User: The target is a cyanophage baseplate Pam3 plug gp18 domain-containing protein from Bacillota, possibly just one domain: MKNEYIPIDKELCPYEFSIQIGVELFRIEVLYNDVGDFFSVSLYREEEALVLGEKLVYGVPLFADMYTQAFPAPTIVPLDESGEENTVTYDNLGDSVFLVVDNQ

The starting binder is an antibody Fv: VH: QVQLVQSGAEVQKPGASVKVSCKASGYSILDLHINWVRQATGQGLEWMGWMVVRLNMFGYAQKFQGRVTLTRNTSISTAYMELTSLRSEDTAVYYCATSILDLRSTDIYFEYWGQGTLVTVSS VL: DIQLTQSPSSLSASVGDSVTITCRASQGISNTLAWYQQRPGKVPEVLIYAASSLHSGVPSRFSGSGSGTDFTLTISSLQPEDVATYYCQKYSLYLSTFGQGTRLEIK

A model of the two together, with the target as the first chain:
């Protein structure tokens, strides 16, 4: 396996954690909407909200606005490495669909 | 066989800080889910926080939010727990405890424990 | 937050007895529950995971059962070395909590 995953505890939503992305520490909040069957994330640096309520969408990189700088940063994408899934749902997140981190 | 070796006992005054180290061997620290647990004399186990070491991804029990900081130095296979604004009730043995992280598994109970570090907070 | 309540807080039993310790969760936790033994002066050691799975090297006189909110640890044919405090734990990647413990003595 070439890529790293960010593990998600879907039963614990809503919750938060800190994580290093690139050279900086961030705080991520994870929410689940049971009516729409989707997850969303918010990104903070210390107390500053950088992204609020971004939906996890299969194959769509998270936090794309964070890449306006000249230096590279890792991408975080919900993917099924087998290629069999095309959505992110409660049932498949953490089972077949993962938050894949591409550090290059 | 993960082995966890912790730093030695500490005596601190109220208001000070303490930083306990946990050195892993026998397994790559990058593959560990490290937790911190404390136990006051004659009392139960109290979970303080967690780290997925590879990602520098961490979180804290609400009771300790704002006072505890978890860090790592992977080049020397060591994790750290720092507790600030110490009070007499923080007197306890502090443990690091870990599971080998398989990101597809939910069985992340604490299989390996450090020997514990006694922290005494007294005037 | 999830709270775990153990019963009893302490008990005293004789060698050869069968004893049962219960752990009640404040909300459903499926089977993500472990049991630990802490002998006097020692670090905790895992006995049971996933509510009922025996950890490698643990004597078969230890057994776990339950799911959801009500869990039990049973020690059949109590031995002198079973003098310890026993803890239940709800485990997850992001949140863990322990029961308050049950102290077992041999009379």
């Amino acid at each position: 396996m070439k890529n790293e995953y960010i593990p998600i505890d879907k039963e614990l939503c809503p919750y938060e954690f800190s994580i290093q992305i690139g050279v900086e520490l961030f705080r991520i909040e994870v929410l689940y909407n049971d009516v729409g069957d989707f997850f969303s994330v918010s990104l903070y640096r210390e107390e500053e909200a950088l992204v609020l309520g971004e939906k996890l969408v299969y194959g769509v990189p998270l936090f794309a606005d964070m890449y306006t700088q000249a230096f590279p940063a890792p991408t975080i994408v919900p993917l099924d490495e087998s290629g069999e899934e095309n959505t992110v749902t409660y049932d498949n997140l953490g089972d077949s669909v993962f938050l894949v981190v591409d550090n290059q | 066989q993960v082995q966890l070796v912790q730093s030695g006992a500490e005596v601190q005054k109220p208001g000070a800080s303490v930083k306990v180290s946990c050195k892993a061997s026998g397994y790559s620290i990058l593959d560990l889910h490290i937790n911190w647990v404390r136990q006051a004399t004659g009392q139960g186990l109290e979970w303080m926080g967690w780290m997925v070491v590879r990602l520098n991804m961490f979180g804290y029990a609400q009771k300790f939010q704002g006072r505890v900081t978890l860090t790592r130095n992977t080049s020397i296979s060591t994790a750290y727990m720092e507790l600030t604004s110490l009070r007499s009730e923080d007197t306890a043995v502090y443990y690091c405890a870990t599971s080998i992280l398989d990101l597809r598994s939910t069985d992340i109970y604490f299989e390996y424990w450090g020997q514990g570090t006694l922290v005494t907070v007294s005037s | 937050d999830i709270q775990l309540t153990q019963s009893p807080s302490s008990l005293s039993a004789s060698v050869g007895d069968s004893v049962t310790i219960t752990c009640r969760a404040s909300q459903g936790i499926s089977n993500t529950l472990a049991w630990y033994q802490q002998r006097p002066g020692k670090v905790p050691e895992v006995l049971i995971y996933a509510a009922s799975s025996l950890h490698s090297g643990v004597p078969s006189r230890f057994s776990g059962s339950g799911s959801g909110t009500d869990f039990t640890l049973t020690i059949s044919s109590l031995q002198p070395e079973d003098v310890a405090t026993y803890y239940c734990q709800k485990y997850s990647l992001y949140l863990s909590t322990f029961g308050q413990g049950t102290r077992l003595e041999i009379k």

What does the site look like?

Advisor: Heavy CDR-H2 lies along a target strand, making backbone hydrogen bonds with its Ser18 and Gln20. Heavy CDR-H3 reaches target Tyr5, Pro7 and Phe98, while light CDR-L3 covers the target's Pro7 to Asp9 loop and nearby Leu12, Tyr15 and Phe17. Numbering is sequential along each chain. All structures and binding effects here are computed, not measured.

User: Each step builds on the best design so far, the working design. Is heavy F58V an upgrade for binding?

Advisor: No, it's a large predicted downgrade. Heavy Phe58, in CDR-H2, pairs its backbone with target Ser18 and rests against that residue and Leu25. With valine, no reliable complex emerges, possibly because the short, branched side chain cannot cover the same surface.

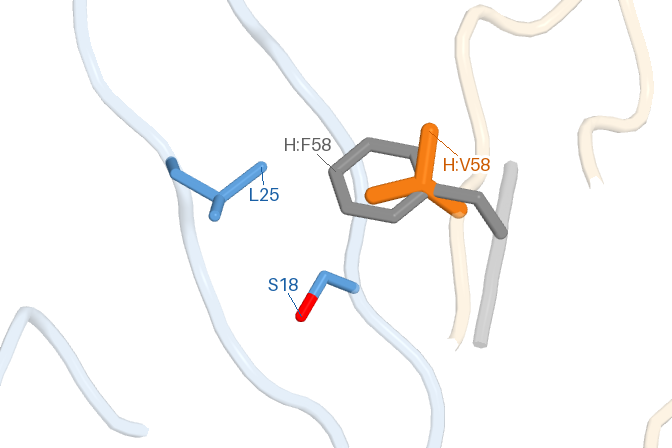
Heavy F58V near target Ser18 and Leu25, with the old side chain gray, the new one orange and target residues blue. Here and below, any dashes link polar atoms that lie close in one sampled model; the text counts only contacts that most of the models share.

User: Does heavy F58Q with light S92N gain or lose affinity?

Advisor: It loses a great deal of predicted affinity. Polar glutamine replaces the ring that lies on target Leu25, while light Ser92, in CDR-L3, only grazes target Asp9 beforehand. The variant cannot be placed confidently, and this step doesn't separate the two mutations.

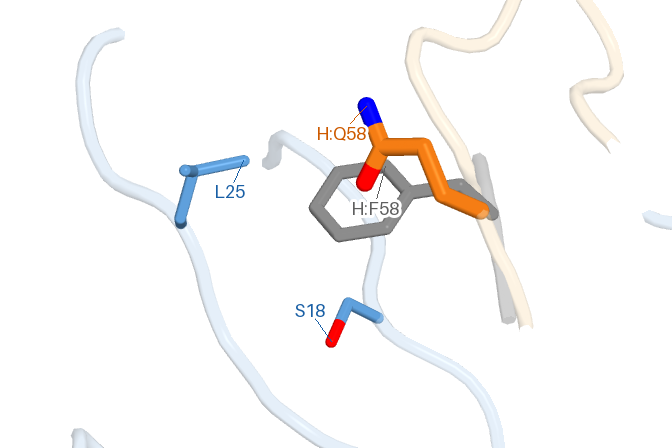
Heavy F58Q, laid onto the earlier design's pose, near target Ser18 and Leu25.

User: Is binding impaired by heavy R104G with heavy E111D?

Advisor: No, predicted binding is preserved, and the working design stays as it is. In CDR-H3, heavy Arg104 leans on target Tyr5 and Phe98, whereas glycine just brushes Phe98, suggesting that this packing is dispensable. Heavy position 111 makes no lasting contact either way.

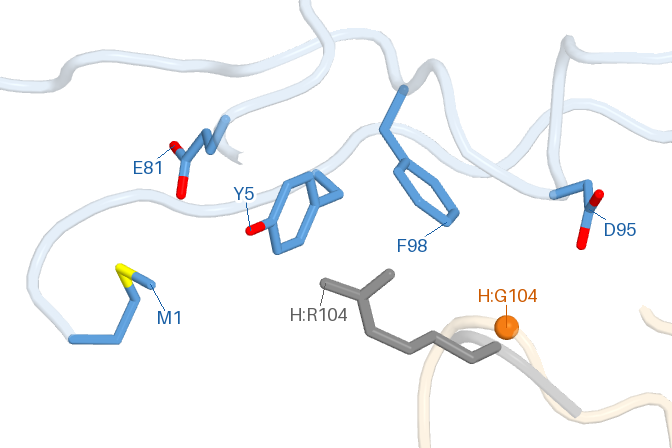
Heavy R104G near target Tyr5, Glu81 and Phe98.

User: Is binding diminished in the light Y94W variant?

Advisor: Yes, it's predicted to be diminished. Light Tyr94 hydrogen-bonds to the backbone of target Pro7 and nestles among Pro7, Ile8, Asp9, Leu12, Tyr15 and Phe17. Tryptophan loses the hydrogen bond and the Phe17 contact, so its larger ring probably fits less well.

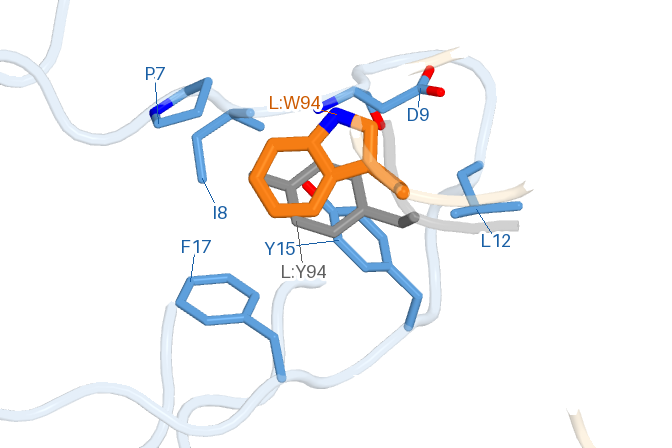
Light Y94W among target Pro7, Asp9, Tyr15 and Phe17.

User: Does heavy R104K weaken the interaction?

Advisor: No, the modelled interaction is essentially unaffected. Lysine keeps the positive charge and the contact with target Phe98, giving up Tyr5 at no evident cost.

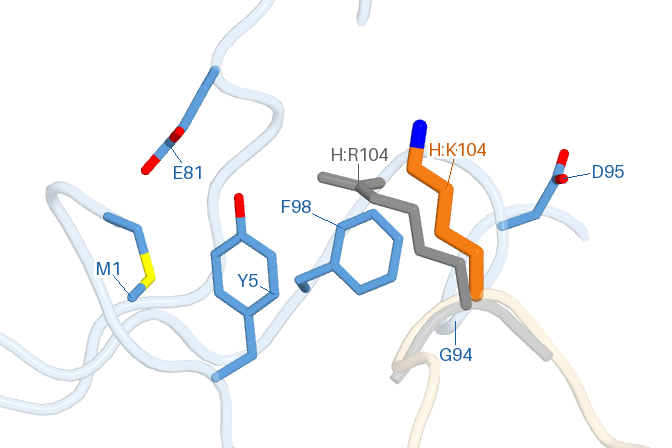
Heavy R104K near target Tyr5, Glu81 and Phe98.

User: Evaluate heavy L30K with heavy R104G: better binder, worse binder, or equivalent?

Advisor: Equivalent, by prediction. Heavy position 30, in CDR-H1, has no persistent target contact as leucine or lysine. The glycine trades arginine's packing for glancing contacts with target Gly94 and Phe98.

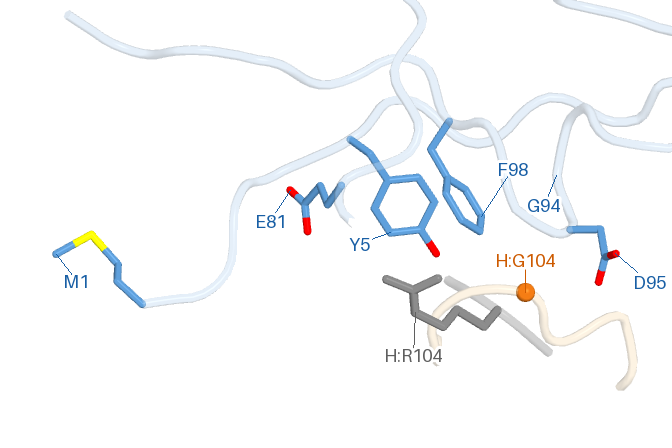
Heavy R104G near target Tyr5, Gly94 and Phe98.

User: Is light L95I an upgrade over the working design?

Advisor: No, it's a predicted sideways move. At this CDR-L3 position, leucine and isoleucine both offer a similarly sized hydrophobic side chain to target Leu12.

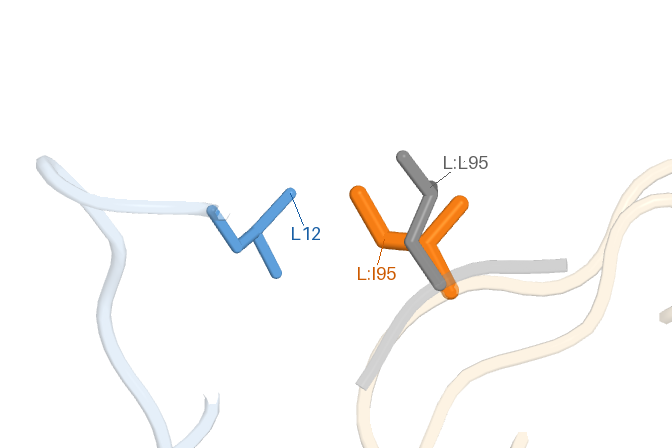
Light L95I beside target Leu12.

User: Tell me whether heavy R104L gains or loses affinity.

Advisor: Neither; computed affinity is unchanged. Leucine keeps target Phe98 but not Tyr5, and heavy Leu55 picks up a contact with target Ile19. Arginine's charge appears unnecessary here.

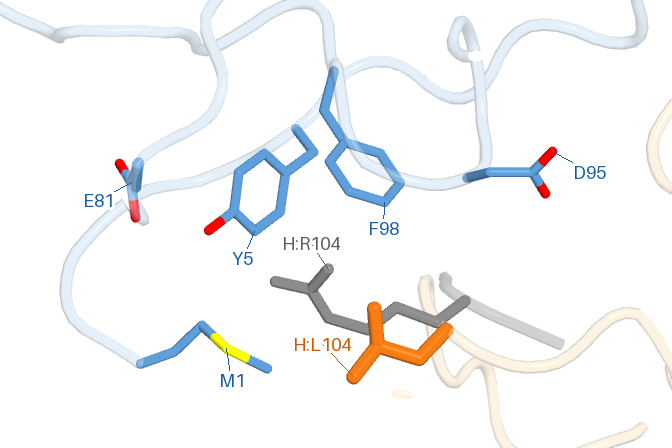
Heavy R104L near target Tyr5 and Phe98.

User: Is binding impaired by heavy I100P with heavy R104K?

Advisor: No, it's expected to be preserved. Heavy position 100 has no stable target contact before or after, and here the lysine has none either. Both CDR-H3 positions seem tolerant, and the starting antibody is still the working design.

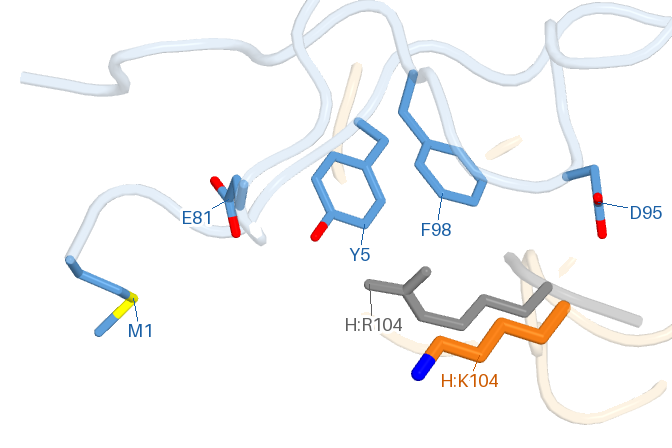
Heavy R104K with target Tyr5, Asp95 and Phe98.

User: Is binding diminished with heavy F58I?

Advisor: Yes, predicted binding is diminished. Isoleucine retains the backbone hydrogen bond with target Ser18 but no longer packs against Ser18 or Leu25. Together with the valine result, this suggests that the flat ring supplies something hydrophobicity alone does not.

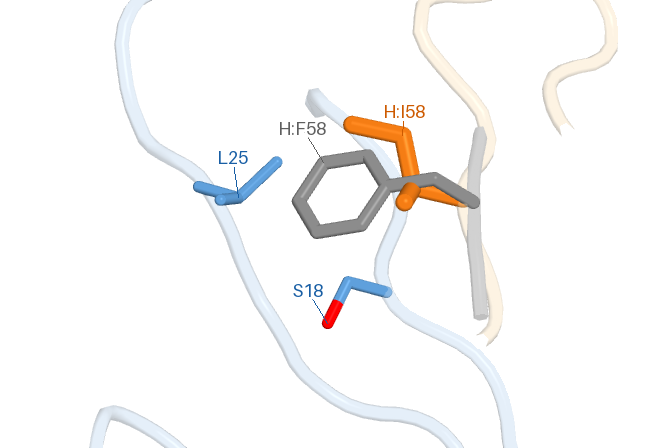
Heavy F58I near target Ser18 and Leu25.

User: Does light Y94H weaken the interaction?

Advisor: No, the modelled interaction tightens, and this becomes the working design. Histidine keeps the hydrogen bond to target Pro7's backbone, narrows its packing to Ile8, Asp9 and Tyr15, and adds a hydrogen bond to Tyr15. Light Ser92 also gains one to target Asp9. A smaller ring with two nitrogens may better suit this partly polar patch.

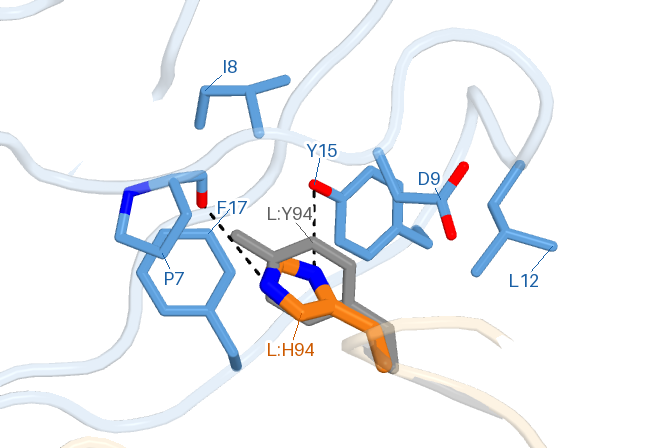
Light Y94H among target Pro7, Ile8, Asp9 and Tyr15.

User: Evaluate heavy I108Q: better, worse, or equivalent?

Advisor: A better predicted binder, so the mutation is carried forward. Neither side chain at this CDR-H3 position steadily touches the target, and light His94 loses its hydrogen bond to target Pro7. The contacts don't explain the gain.

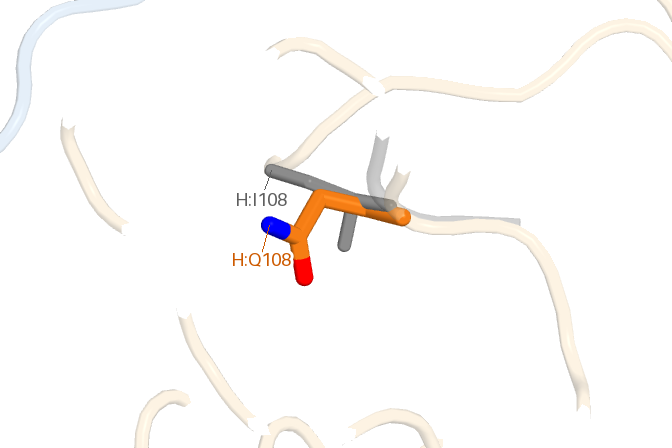
Heavy I108Q, with no target residue close enough to draw.

User: Is heavy L30K alone an upgrade?

Advisor: No, it's computed to be a sideways move and isn't kept. The position still has no steady hold on the target. Heavy Arg54 gains a salt bridge with target Glu4, without evident benefit.

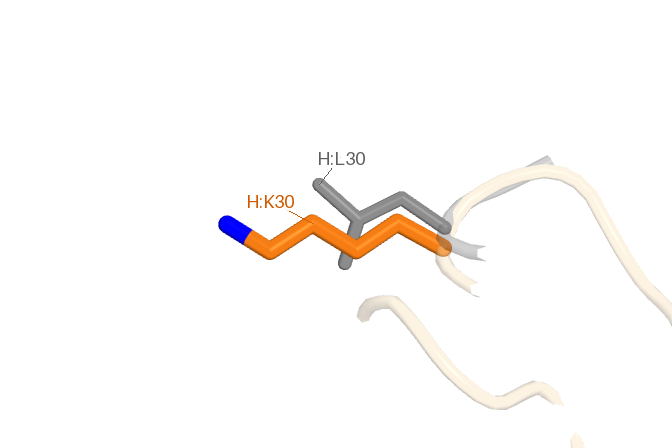
Heavy L30K, with no target residue close enough to draw.

User: Does light L95I gain or lose affinity in this working design?

Advisor: It loses predicted affinity. Both side chains contact target Leu12, and light His94 even regains its hydrogen bond to target Pro7, so the cause is unclear. A mutation that is neutral in one background can be costly in another.

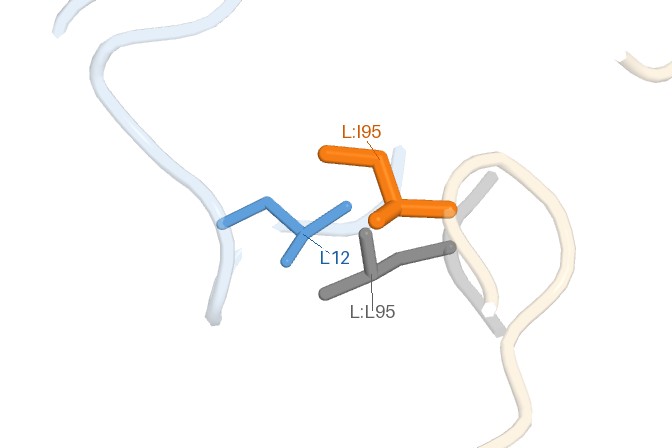
Light L95I beside target Leu12.

User: Is binding impaired by heavy M57L?

Advisor: Yes, severely impaired in the prediction. Heavy Met57, in CDR-H2, sits in a hydrophobic cluster of target Ile6, Pro7, Phe17 and Ile19. Leucine yields no trustworthy binding arrangement. Methionine's flexible, unbranched chain may fit where a branched one cannot.

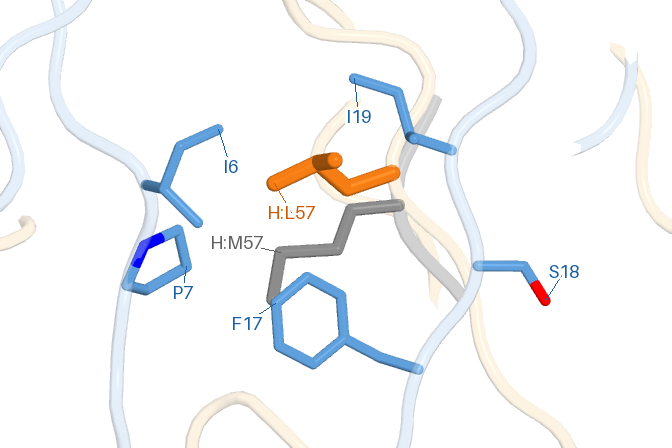
Heavy M57L among target Ile6, Pro7, Phe17 and Ile19.

User: Is binding diminished in the light H94Y variant?

Advisor: Yes, predicted binding falls sharply, so histidine stays. Tyrosine recovers its broad packing and its hydrogen bond to target Pro7, but the bond to target Tyr15 disappears, as does light Ser92's to target Asp9. Those polar contacts seem to matter more than extra coverage.

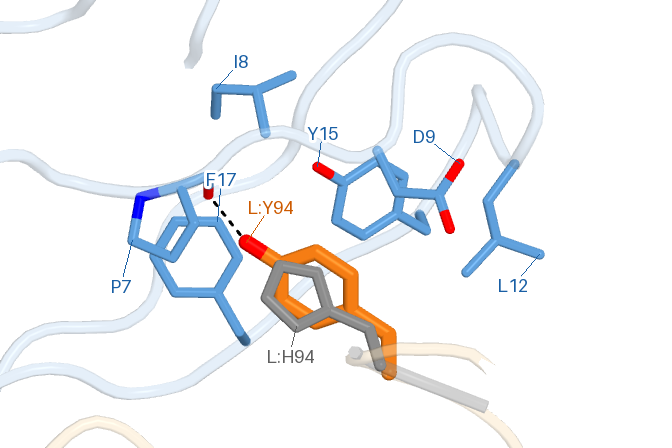
Light H94Y among target Pro7, Asp9, Tyr15 and Phe17.

User: Does heavy L103I with light L95S weaken the interaction?

Advisor: No, the modelled interaction tightens, and both mutations are kept. In CDR-H3, heavy Ile103 retains target Pro7 but lets go of Tyr5, while light Ser95 still touches target Leu12. Light Leu93 shifts from target Pro7 to Asp9, and both it and light His94 gain backbone hydrogen bonds to that aspartate. Those bonds may explain the gain, though neither mutation can be credited alone.

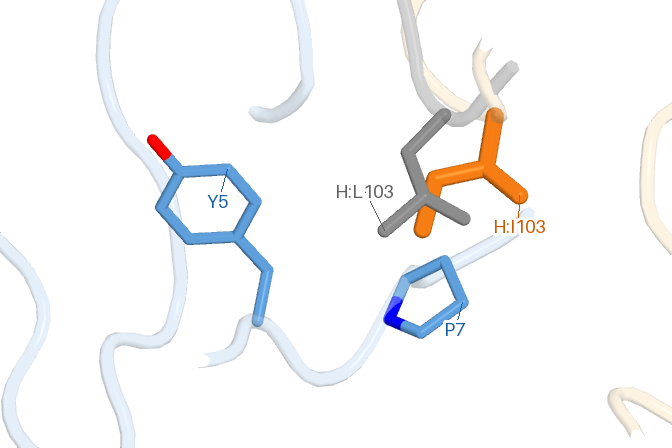
Heavy L103I near target Tyr5 and Pro7.

User: Which design is best overall?

Advisor: The one carrying heavy L103I and I108Q with light Y94H and L95S. It is predicted to bind far better than the start, with a confidently modelled interface: VH: QVQLVQSGAEVQKPGASVKVSCKASGYSILDLHINWVRQATGQGLEWMGWMVVRLNMFGYAQKFQGRVTLTRNTSISTAYMELTSLRSEDTAVYYCATSILDIRSTDQYFEYWGQGTLVTVSS VL: DIQLTQSPSSLSASVGDSVTITCRASQGISNTLAWYQQRPGKVPEVLIYAASSLHSGVPSRFSGSGSGTDFTLTISSLQPEDVATYYCQKYSLHSSTFGQGTRLEIK

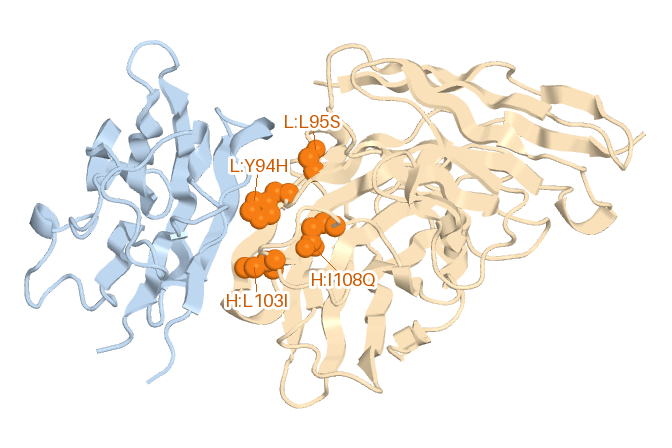
The final complex, with the target pale blue, the binder pale orange and side chains that differ from the start as orange spheres.

User: What does this target want from a binder?

Advisor: The predictions favor heavy Asn56 and Phe58 pairing their backbones with target Gln20 and Ser18, a flexible methionine at heavy 57 in the hydrophobic cluster, and an aromatic ring at heavy 58 over target Leu25. On the light chain, they favor a compact, polar histidine at 94 bonding to target Tyr15, with positions 92 to 94 hydrogen-bonding to target Asp9.

They also favor heavy Ile103 and light Ser95 as a pair, and heavy Gln108 for unclear reasons. Heavy 104 accepts small, positively charged or hydrophobic side chains. The predictions argue against leucine at heavy 57, valine or isoleucine at heavy 58, larger rings at light 94, and isoleucine at light 95 once light His94 and heavy Gln108 are present.